Target, a YbgC/FadM family acyl-CoA thioesterase from an Actinomycetes bacterium: MPRVLPFTHSLRVRYNECDPQGIVFNANFLLYFDIACTEMWREILGGAGYPDLAGKHGVDVVVAEANVKYLAPVSFDEALDITIESVDLGTTSMTWNLAITREGQRVTEGHVRNVFISPETWKPVEMPAEVREALA

Starting design, a 91-residue minibinder: GKFGEDENGEDYSFSLPFFIAEPGLSPEEFAFKALDYMQEEADKANYQGLQIIDFFLDNYKYQIRKAARSEEIIEKFRKLEEEVKRRIAES

Computed backbone of the complex, before any changes:
Amino acid sequence: MPRVLPFTHSLRVRYNECDPQGIVFNANFLLYFDIACTEMWREILGGAGYPDLAGKHGVDVVVAEANVKYLAPVSFDEALDITIESVDLGTTSMTWNLAITREGQRVTEGHVRNVFISPETWKPVEMPAEVREALA
Amino acid sequence: GKFGEDENGEDYSFSLPFFIAEPGLSPEEFAFKALDYMQEEADKANYQGLQIIDFFLDNYKYQIRKAARSEEIIEKFRKLEEEVKRRIAES
Repeated sequence: MPRVLPFTHSLRVRYNECDPQGIVFNANFLLYFDIACTEMWREILGGAGYPDLAGKHGVDVVVAEANVKYLAPVSFDEALDITIESVDLGTTSMTWNLAITREGQRVTEGHVRNVFISPETWKPVEMPAEVREALA
Repeated sequence: GKFGEDENGEDYSFSLPFFIAEPGLSPEEFAFKALDYMQEEADKANYQGLQIIDFFLDNYKYQIRKAARSEEIIEKFRKLEEEVKRRIAES
């Protein structure tokens, strides 16, 4: 288990994330995953997080794949914990495995696959050594 | 089906494999294929599908705009983004 994992970002569901009955739209769970991943990049890189990949390492990162399993509905004003539970490292890619809990109950789980790319060619490139070491 | 309707939940997977599944695409070829794919999916989408597409448009916005060398790609992205956000707001 990497030292930075598990990593939890907490938030409270806002009105505009919900349908008229106050239930979170399914797609917003992808947004919650993205928020947690963004904060994880700050943890790994310090400073501004993922924007520093381009400046420090000359690479971009993109989302290549996402999966969401919806276990229970979530309502307006509920407090959620979005946890990155583990990461699977490839050569040019990584897969973040996430869960969302409400008061300790799992309500959502899934994964986000990132690929590192050259800003110039848009072809996959090896992840920076600093990133691999932080997640080893 | 309505999310969370039973104790086991429902498993949904959504992927845009076009970027990774077609190695050797130039940035421009990627942008056209990505926008065409998202347009086709938006044309078939219900409300929840539109929100998923909106998430991917927002997530890829920077990359698609960096790949664009022609006004055609920029305008195609803008029109799709406006269409998706309008249809979400009208739901």

The site centred on a target strand running from about D60 to Y70, flanked by a helix bearing N26, A27 and L30 and a loop bearing T121 and W122. The binder laid its own strand alongside the target's and covered the neighbouring surface with loops and two helices.

All structures and effects on binding described here were computed, and none was measured at the bench. Every swap was made in the binder and judged against the current lead, initially the starting design.

## Design 1: positions 10 and 66

E10→K/K66→I was predicted to weaken binding. Loop residue E10 had shared a backbone hydrogen bond with target Y70, while K66, in the second helix, grazed target D60 and P119. The variant had no reliable pose. Reversing one charge and removing another near an aspartate could both have mattered, and the pair was dropped.

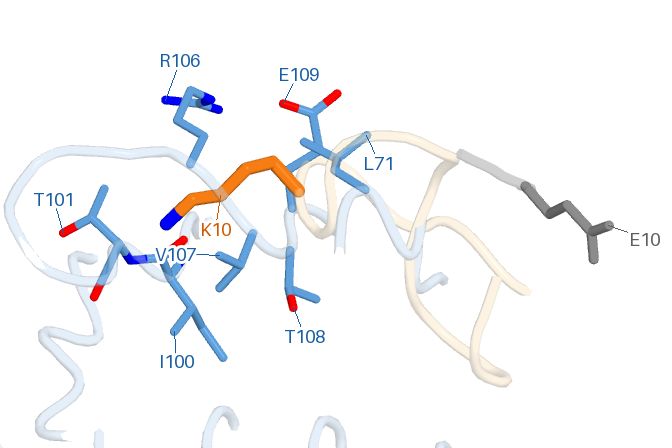
E10→K laid onto the earlier pose near target L71 and R106 to E109, with the old side chain gray, the new one orange and target residues blue. These views use one predicted model apiece and draw its polar contacts as dashes; some don't hold up in repeat predictions, and the text doesn't count them.

## Design 2: positions 3 and 60

Predicted affinity fell with F3→Y/Y60→F. Loop residue F3 had rested against target N26 and Y70 to P73. Y60, in the second helix, had packed on target V63 and hydrogen-bonded to its backbone, a bond that a ring without a hydroxyl cannot supply. That loss was a plausible cause, but the pose became uncertain and the hydroxyl added at position 3 could not be excluded.

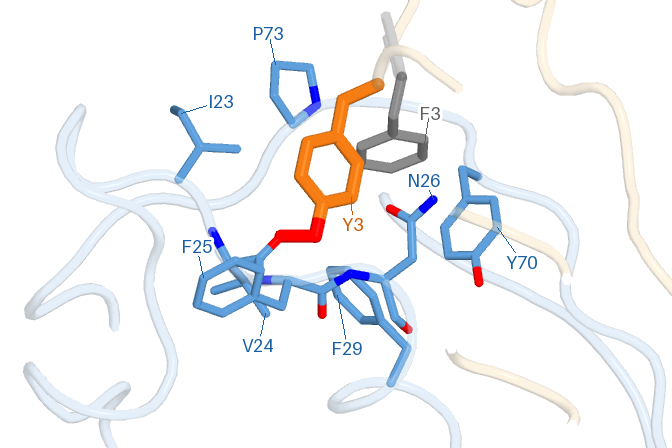
F3→Y among target I23, F25, N26, Y70 and P73.

## Design 3: positions 14 and 66

F14→D/K66→Y was predicted to impair binding and left no dependable pose. Strand residue F14 had paired with target A66 through the backbone. Aspartate keeps those backbone atoms but favors strands much less, so it may have loosened the pairing. Tyrosine also removed the positive charge near target D60, leaving the cause unresolved.

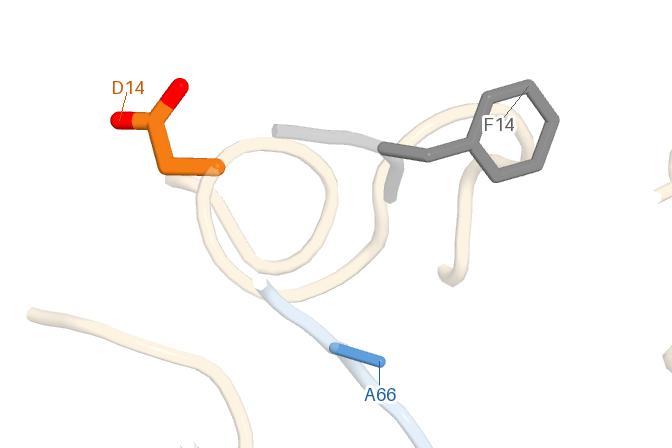
F14→D laid onto the earlier pose beside target A66.

## Design 4: positions 16 and 55

With L16→D/F55→N, predicted affinity fell. Strand residue L16 had only brushed target A64, whereas F55, in the second helix, lay against target L30 and D34. The new binder could not be placed with confidence. Both swaps exchanged hydrophobic side chains for polar ones, which probably cost packing at the interface or within the binder.

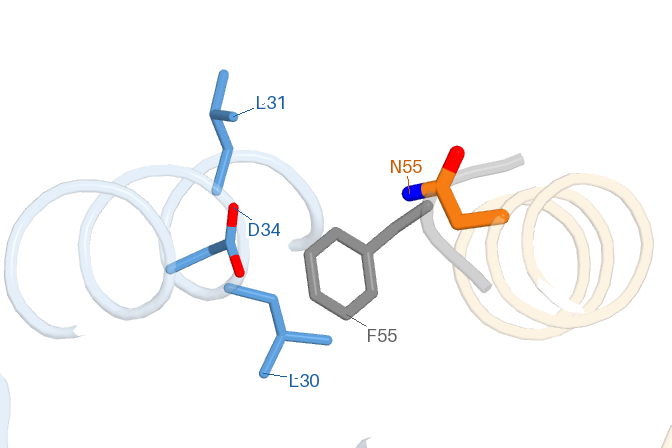
F55→N near target L30, L31 and D34.

## Design 5: position 20

I20→F left predicted affinity about the same. In this loop, isoleucine had packed on target V115, and the larger ring reached target A64 and P124 as well. The broader contact brought no evident benefit, so the lead kept I20.

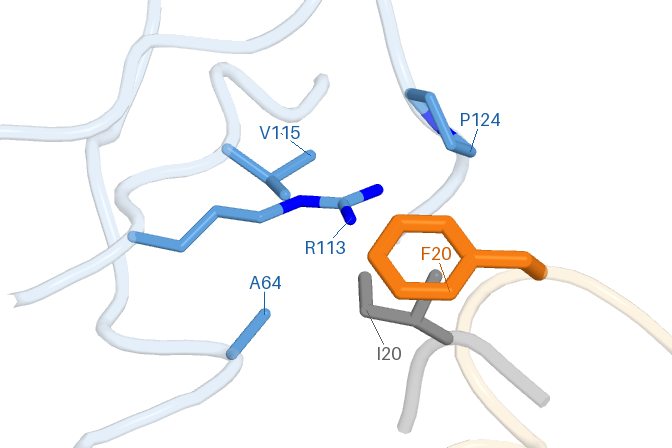
I20→F with target A64, R113, V115 and P124.

## Design 6: positions 8 and 48

N8→Q/Q48→S was predicted to weaken binding. Loop residue N8 had no lasting contact with the target, but Q48, in the second helix, had hydrogen-bonded to target N26. Serine may have been too short to reach that partner, although no trustworthy pose emerged to show this and the swaps were not separated.

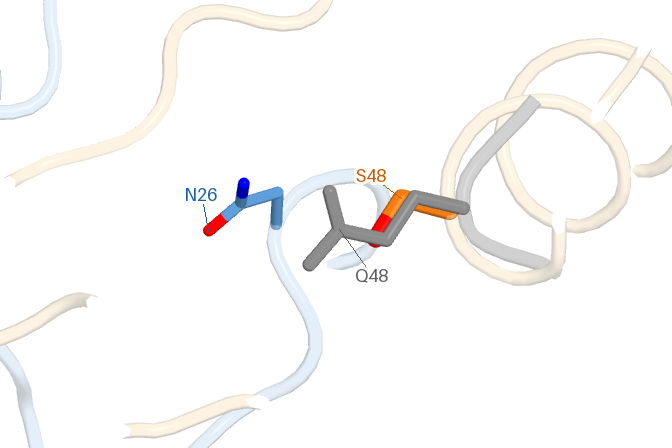
Q48→S laid onto the earlier pose beside target N26.

## Design 7: positions 3 and 13

Predicted affinity fell under F3→L/S13→F, and the pose was uncertain. Leucine offered less surface than the ring that had met target N26 and Y70 to P73. On the binder strand, phenylalanine replaced a small serine that had hydrogen-bonded to target N67. Either the reduced packing or the bulky, nonpolar replacement could have been responsible.

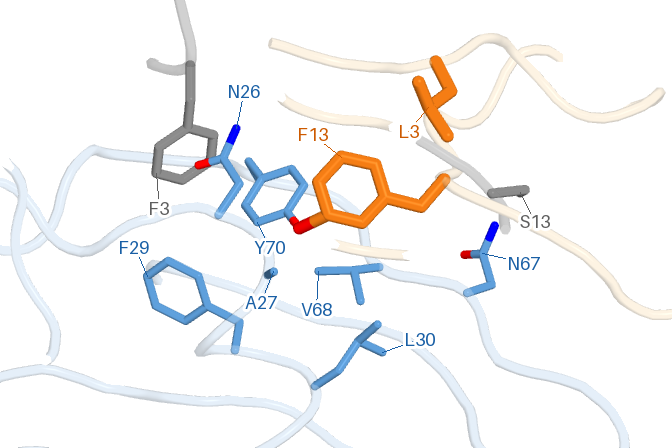
S13→F and F3→L with target N26, F29, L30, N67, V68 and Y70.

## Design 8: positions 59 and 67

The pair N59→D/A67→D was predicted to impair binding. Both residues sat in the second helix, N59 against target V63 and A67 against target W122. No convincing placement was found for the variant. Carboxylates are costly to bury against nonpolar groups, and the nearby target D60 may have added repulsion.

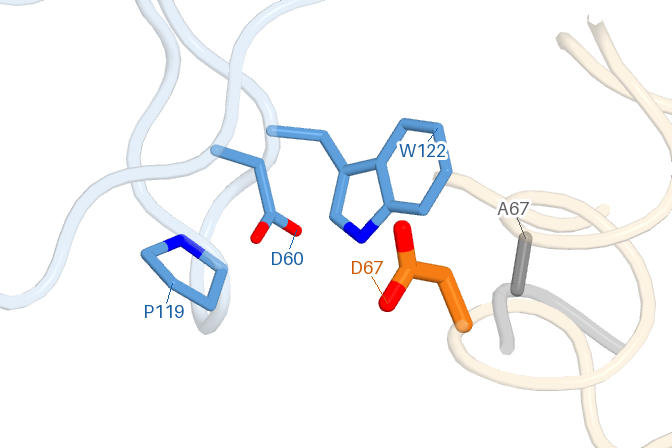
A67→D laid onto the earlier pose near target D60, P119 and W122.

## Design 9: position 51

Predicted affinity rose with Q51→A. Glutamine, in the second helix, had packed on target F25 and A27, while alanine touched only A27. The gain therefore did not come from wider contact. Alanine favors helices and avoids confining a flexible polar side chain, which may have suited this spot. This design became the current lead.

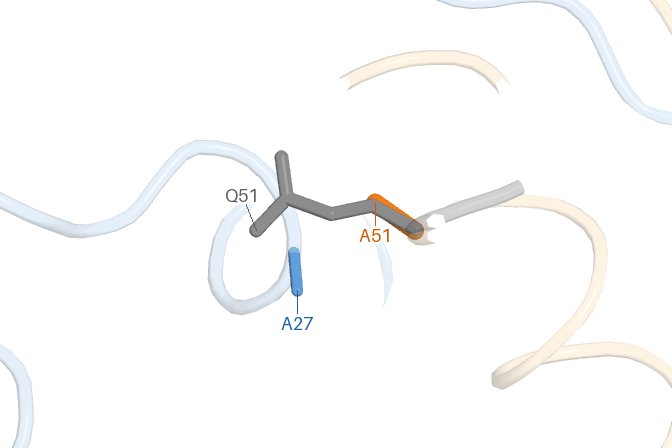
Q51→A beside target A27, with the old binder laid onto the new pose.

## Design 10: position 23

P23→N made no appreciable difference to predicted affinity. The loop proline had skimmed target K123, and asparagine found no stable partner. Elsewhere, binder F18, E22 and I52 gained packing on target V115, P124 and V68, respectively. These additions gave no net advantage, and the swap was not kept.

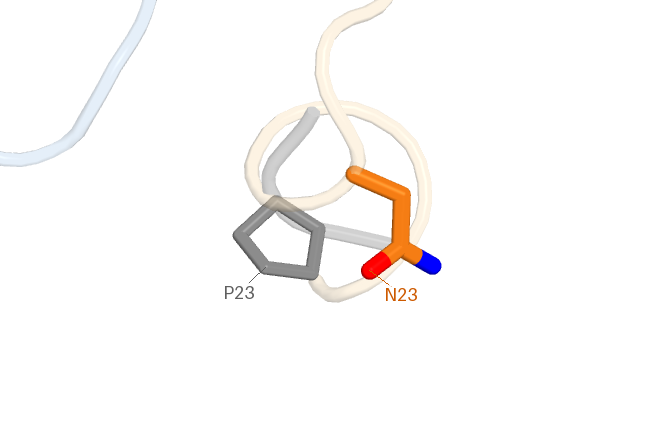
P23→N, with no target residue close enough to be drawn.

## Design 11: positions 12 and 51

Y12→F/A51→Q was predicted to weaken binding, and its pose was unreliable. Strand residue Y12 had paired with the backbone of target V68 and packed on target Y70, both of which phenylalanine could in principle do. The second swap restored the less favorable glutamine beside target A27, so the decline could not be pinned on the missing hydroxyl.

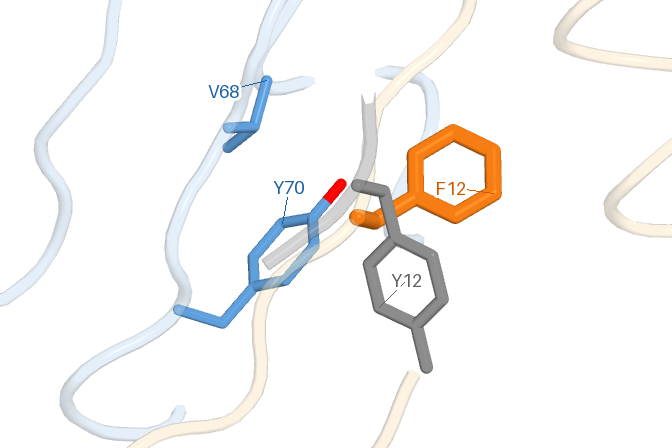
Y12→F beside target V68 and Y70.

## Design 12: positions 12 and 56

Predicted affinity fell sharply with Y12→L/F56→V. Y12 had lain against target Y70, and in the current lead F56 reached from the second helix across target V63, A64, E65 and A66. The variant had no credible pose. Two aromatic rings had given way to smaller aliphatic groups, probably leaving the target strand poorly covered, though their separate costs were unknown.

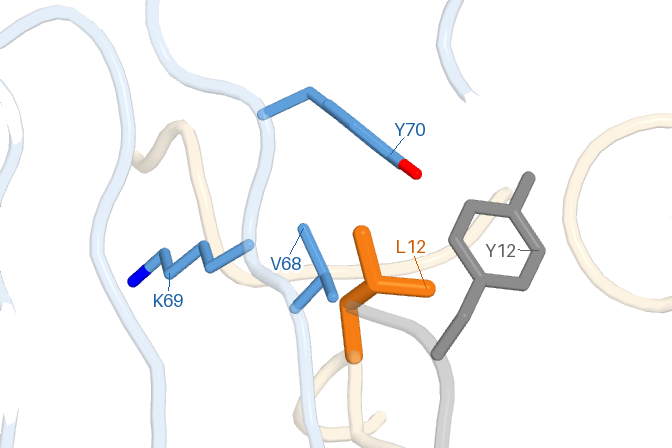
Y12→L laid onto the earlier pose beside target V68, K69 and Y70.

## Design 13: position 9

Predicted affinity held roughly steady with G9→N. The loop glycine had made glancing contact with target Y70, and asparagine packed on target L71 instead. Meanwhile, binder A67 lost its contact with target W122. The loop apparently had room for a side chain but gained nothing overall, and G9 stayed.

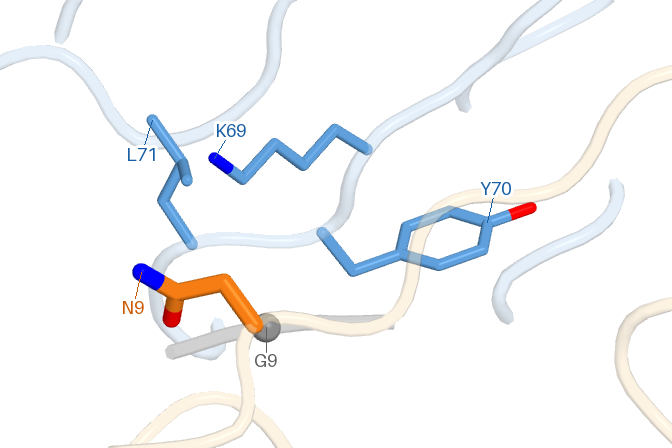
G9→N near target K69, Y70 and L71.

## Design 14: position 56

F56→H was predicted to impair binding severely. Phenylalanine had covered target V63 to A66, and with histidine the binder had no well-defined placement. This swap isolated position 56. Histidine is aromatic but smaller and more polar, so together with the earlier valine variant it suggested that this patch needed a large, nonpolar ring.

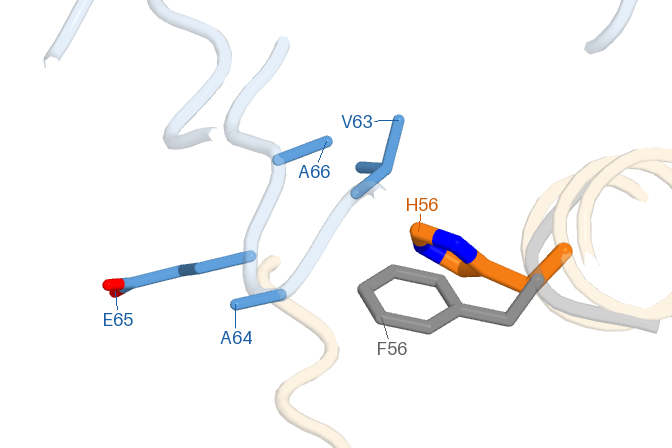
F56→H over target V63, A64, E65 and A66.

## Design 15: position 13

S13→Y caused a steep fall in predicted affinity. Serine had hydrogen-bonded to target N67 from the middle of the paired strand, and the variant could not be reliably positioned. Tyrosine also carries a hydroxyl, but much farther from the backbone. Crowding or loss of the short hydrogen bond would fit both this result and the earlier design containing F13.

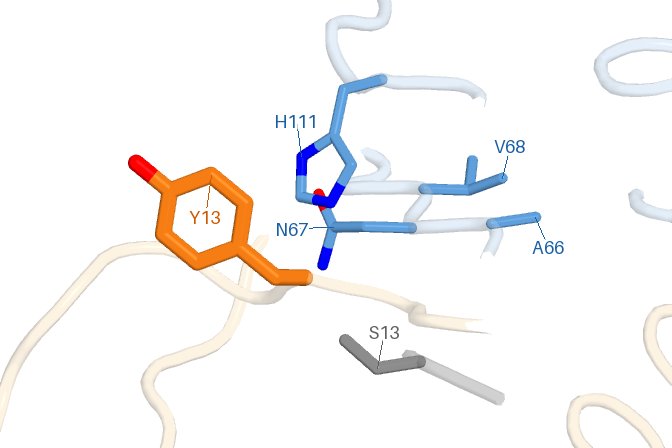
S13→Y laid onto the earlier pose near target A66, N67, V68 and H111.

## Design 16: positions 10 and 60

E10→M/Y60→G was predicted to weaken binding. E10 had paired with the backbone of target Y70, while Y60 had packed on target V62, V63 and W122 and hydrogen-bonded to the V63 backbone. The binder adopted a different pose in which neither new residue held a contact. Glycine removed the whole side chain and tends to destabilize helices, making it the likelier, though unproven, cause.

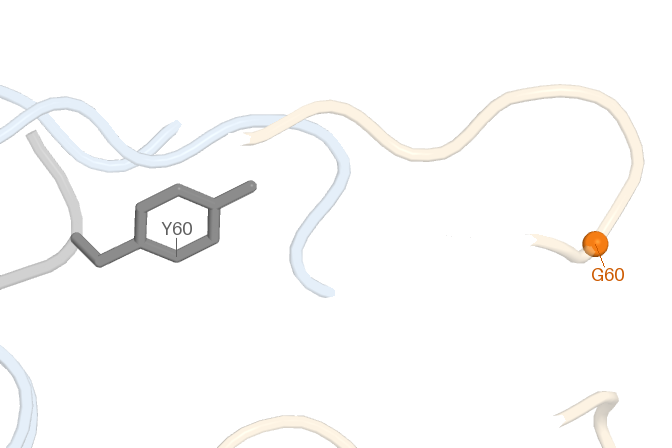
Y60→G with the old binder laid onto the new pose and no target residue close enough to be drawn.

## Design 17: position 15

Predicted affinity fell with S15→D. This strand serine had packed against target E65, so aspartate would have put two negative charges side by side. Repulsion, perhaps compounded by aspartate's poor fit in strands, was a reasonable explanation, although the pose was too uncertain to confirm it.

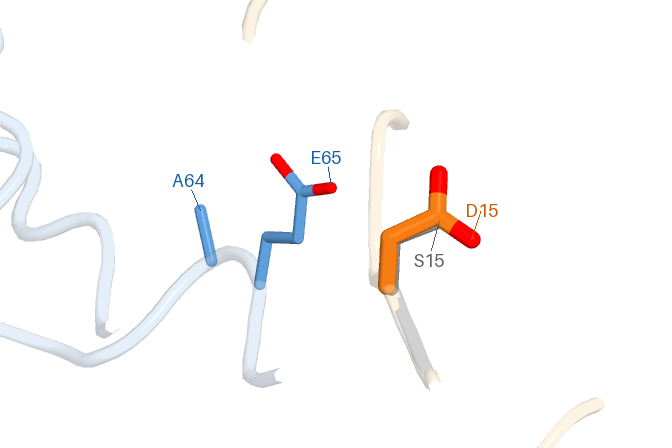
S15→D beside target A64 and E65.

## Design 18: positions 6 and 52

D6→T/I52→L was predicted to strengthen binding greatly. Loop residue D6 had lacked a steady partner, whereas T6 packed on target Y70 and formed a backbone hydrogen bond with it. In the second helix, L52 kept isoleucine's contact with target L30 and added target A66. Binder K2 also gained a backbone hydrogen bond with target N26, and binder F3 gained packing on target I23 and V24.

Leucine's different branching may have fitted the nonpolar patch better, while threonine may have helped seat the loop. Neither was tested alone, and both passed into the new lead.

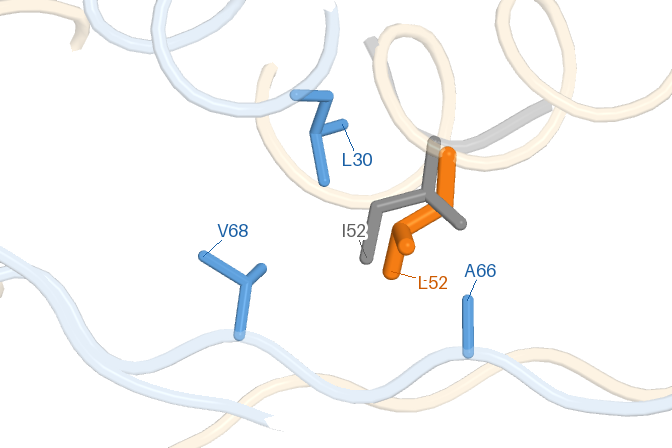
I52→L among target L30, A66 and V68.

## Design 19: positions 30 and 48

F30→K/Q48→N was predicted to improve binding. In the first helix, K30 kept the packing that F30 had made on target W122 and added hydrogen bonds to the backbone of target T121 and W122. Lysine can do both because its hydrocarbon chain ends in an amine. Q48 had packed on target Y70 in the current lead, and the shorter N48 did so while also hydrogen-bonding to target N26.

Binder P27 gained contact with target E120. In exchange, the binder lost E5's packing on target L71, T6's backbone bond with target Y70 and F55's packing on target D34. The new hydrogen bonds may have outweighed these losses, and the two swaps were carried forward together.

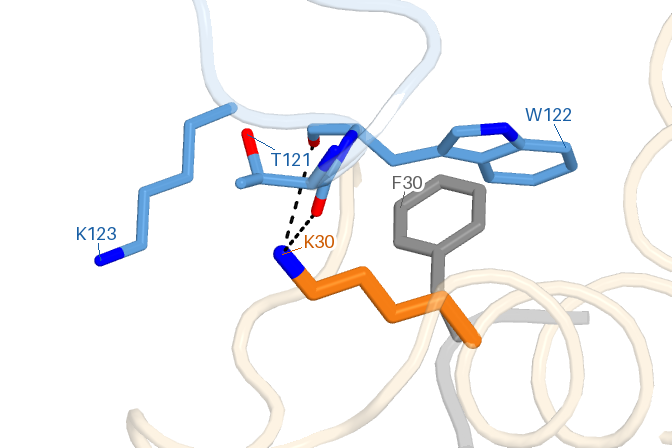
F30→K beside target T121, W122 and K123.

## The final design

Design 19 was the best overall, carrying D6→T/F30→K/Q48→N/Q51→A/I52→L. Its modelled interface was confident, and its predicted affinity was far above that of the starting design.

Final sequence: GKFGETENGEDYSFSLPFFIAEPGLSPEEKAFKALDYMQEEADKANYNGLALIDFFLDNYKYQIRKAARSEEIIEKFRKLEEEVKRRIAES

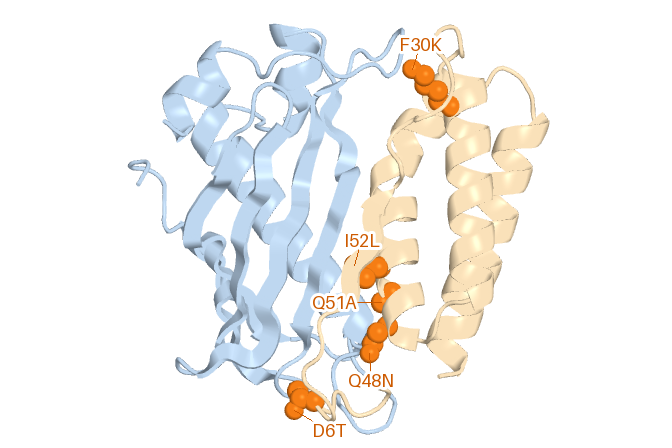
The final complex, with the target pale blue, the binder pale orange and side chains that differ from the start as orange spheres.

## What the target wanted

The predictions favored a binder strand paired with the target's, with Y12, F14 and L16 making backbone hydrogen bonds to target V68, A66 and A64. Between them, small, uncharged serines at binder positions 13 and 15 suited target N67 and E65.

Along the second helix, they favored hydrophobic cover: L52 and F55 against target L30 and A66, and a large nonpolar ring at 56 over target V63 to A66. Binder Y60 combined packing with a hydrogen bond to the target V63 backbone, and a small alanine at 51 suited target A27. Target W122 was surrounded by binder residues including F19, P27, Y60 and A67.

Around this core, the favored design placed polar groups within reach of partners: binder K30 at the backbone of target T121 and W122, N48 at target N26, Q63 at target Y50 and K66 at target D60. Support for K30 and N48, as for T6 and L52, came only from paired swaps.

The clearest things to avoid, by these predictions, were a bulky ring at binder position 13, a negative charge at 15 and a smaller, more polar ring at 56. Paired swaps also cautioned against aspartate on the nonpolar contact surfaces and against replacing Y60. Extra contacts from swaps at loop positions 9, 20 and 23 brought no predicted gain.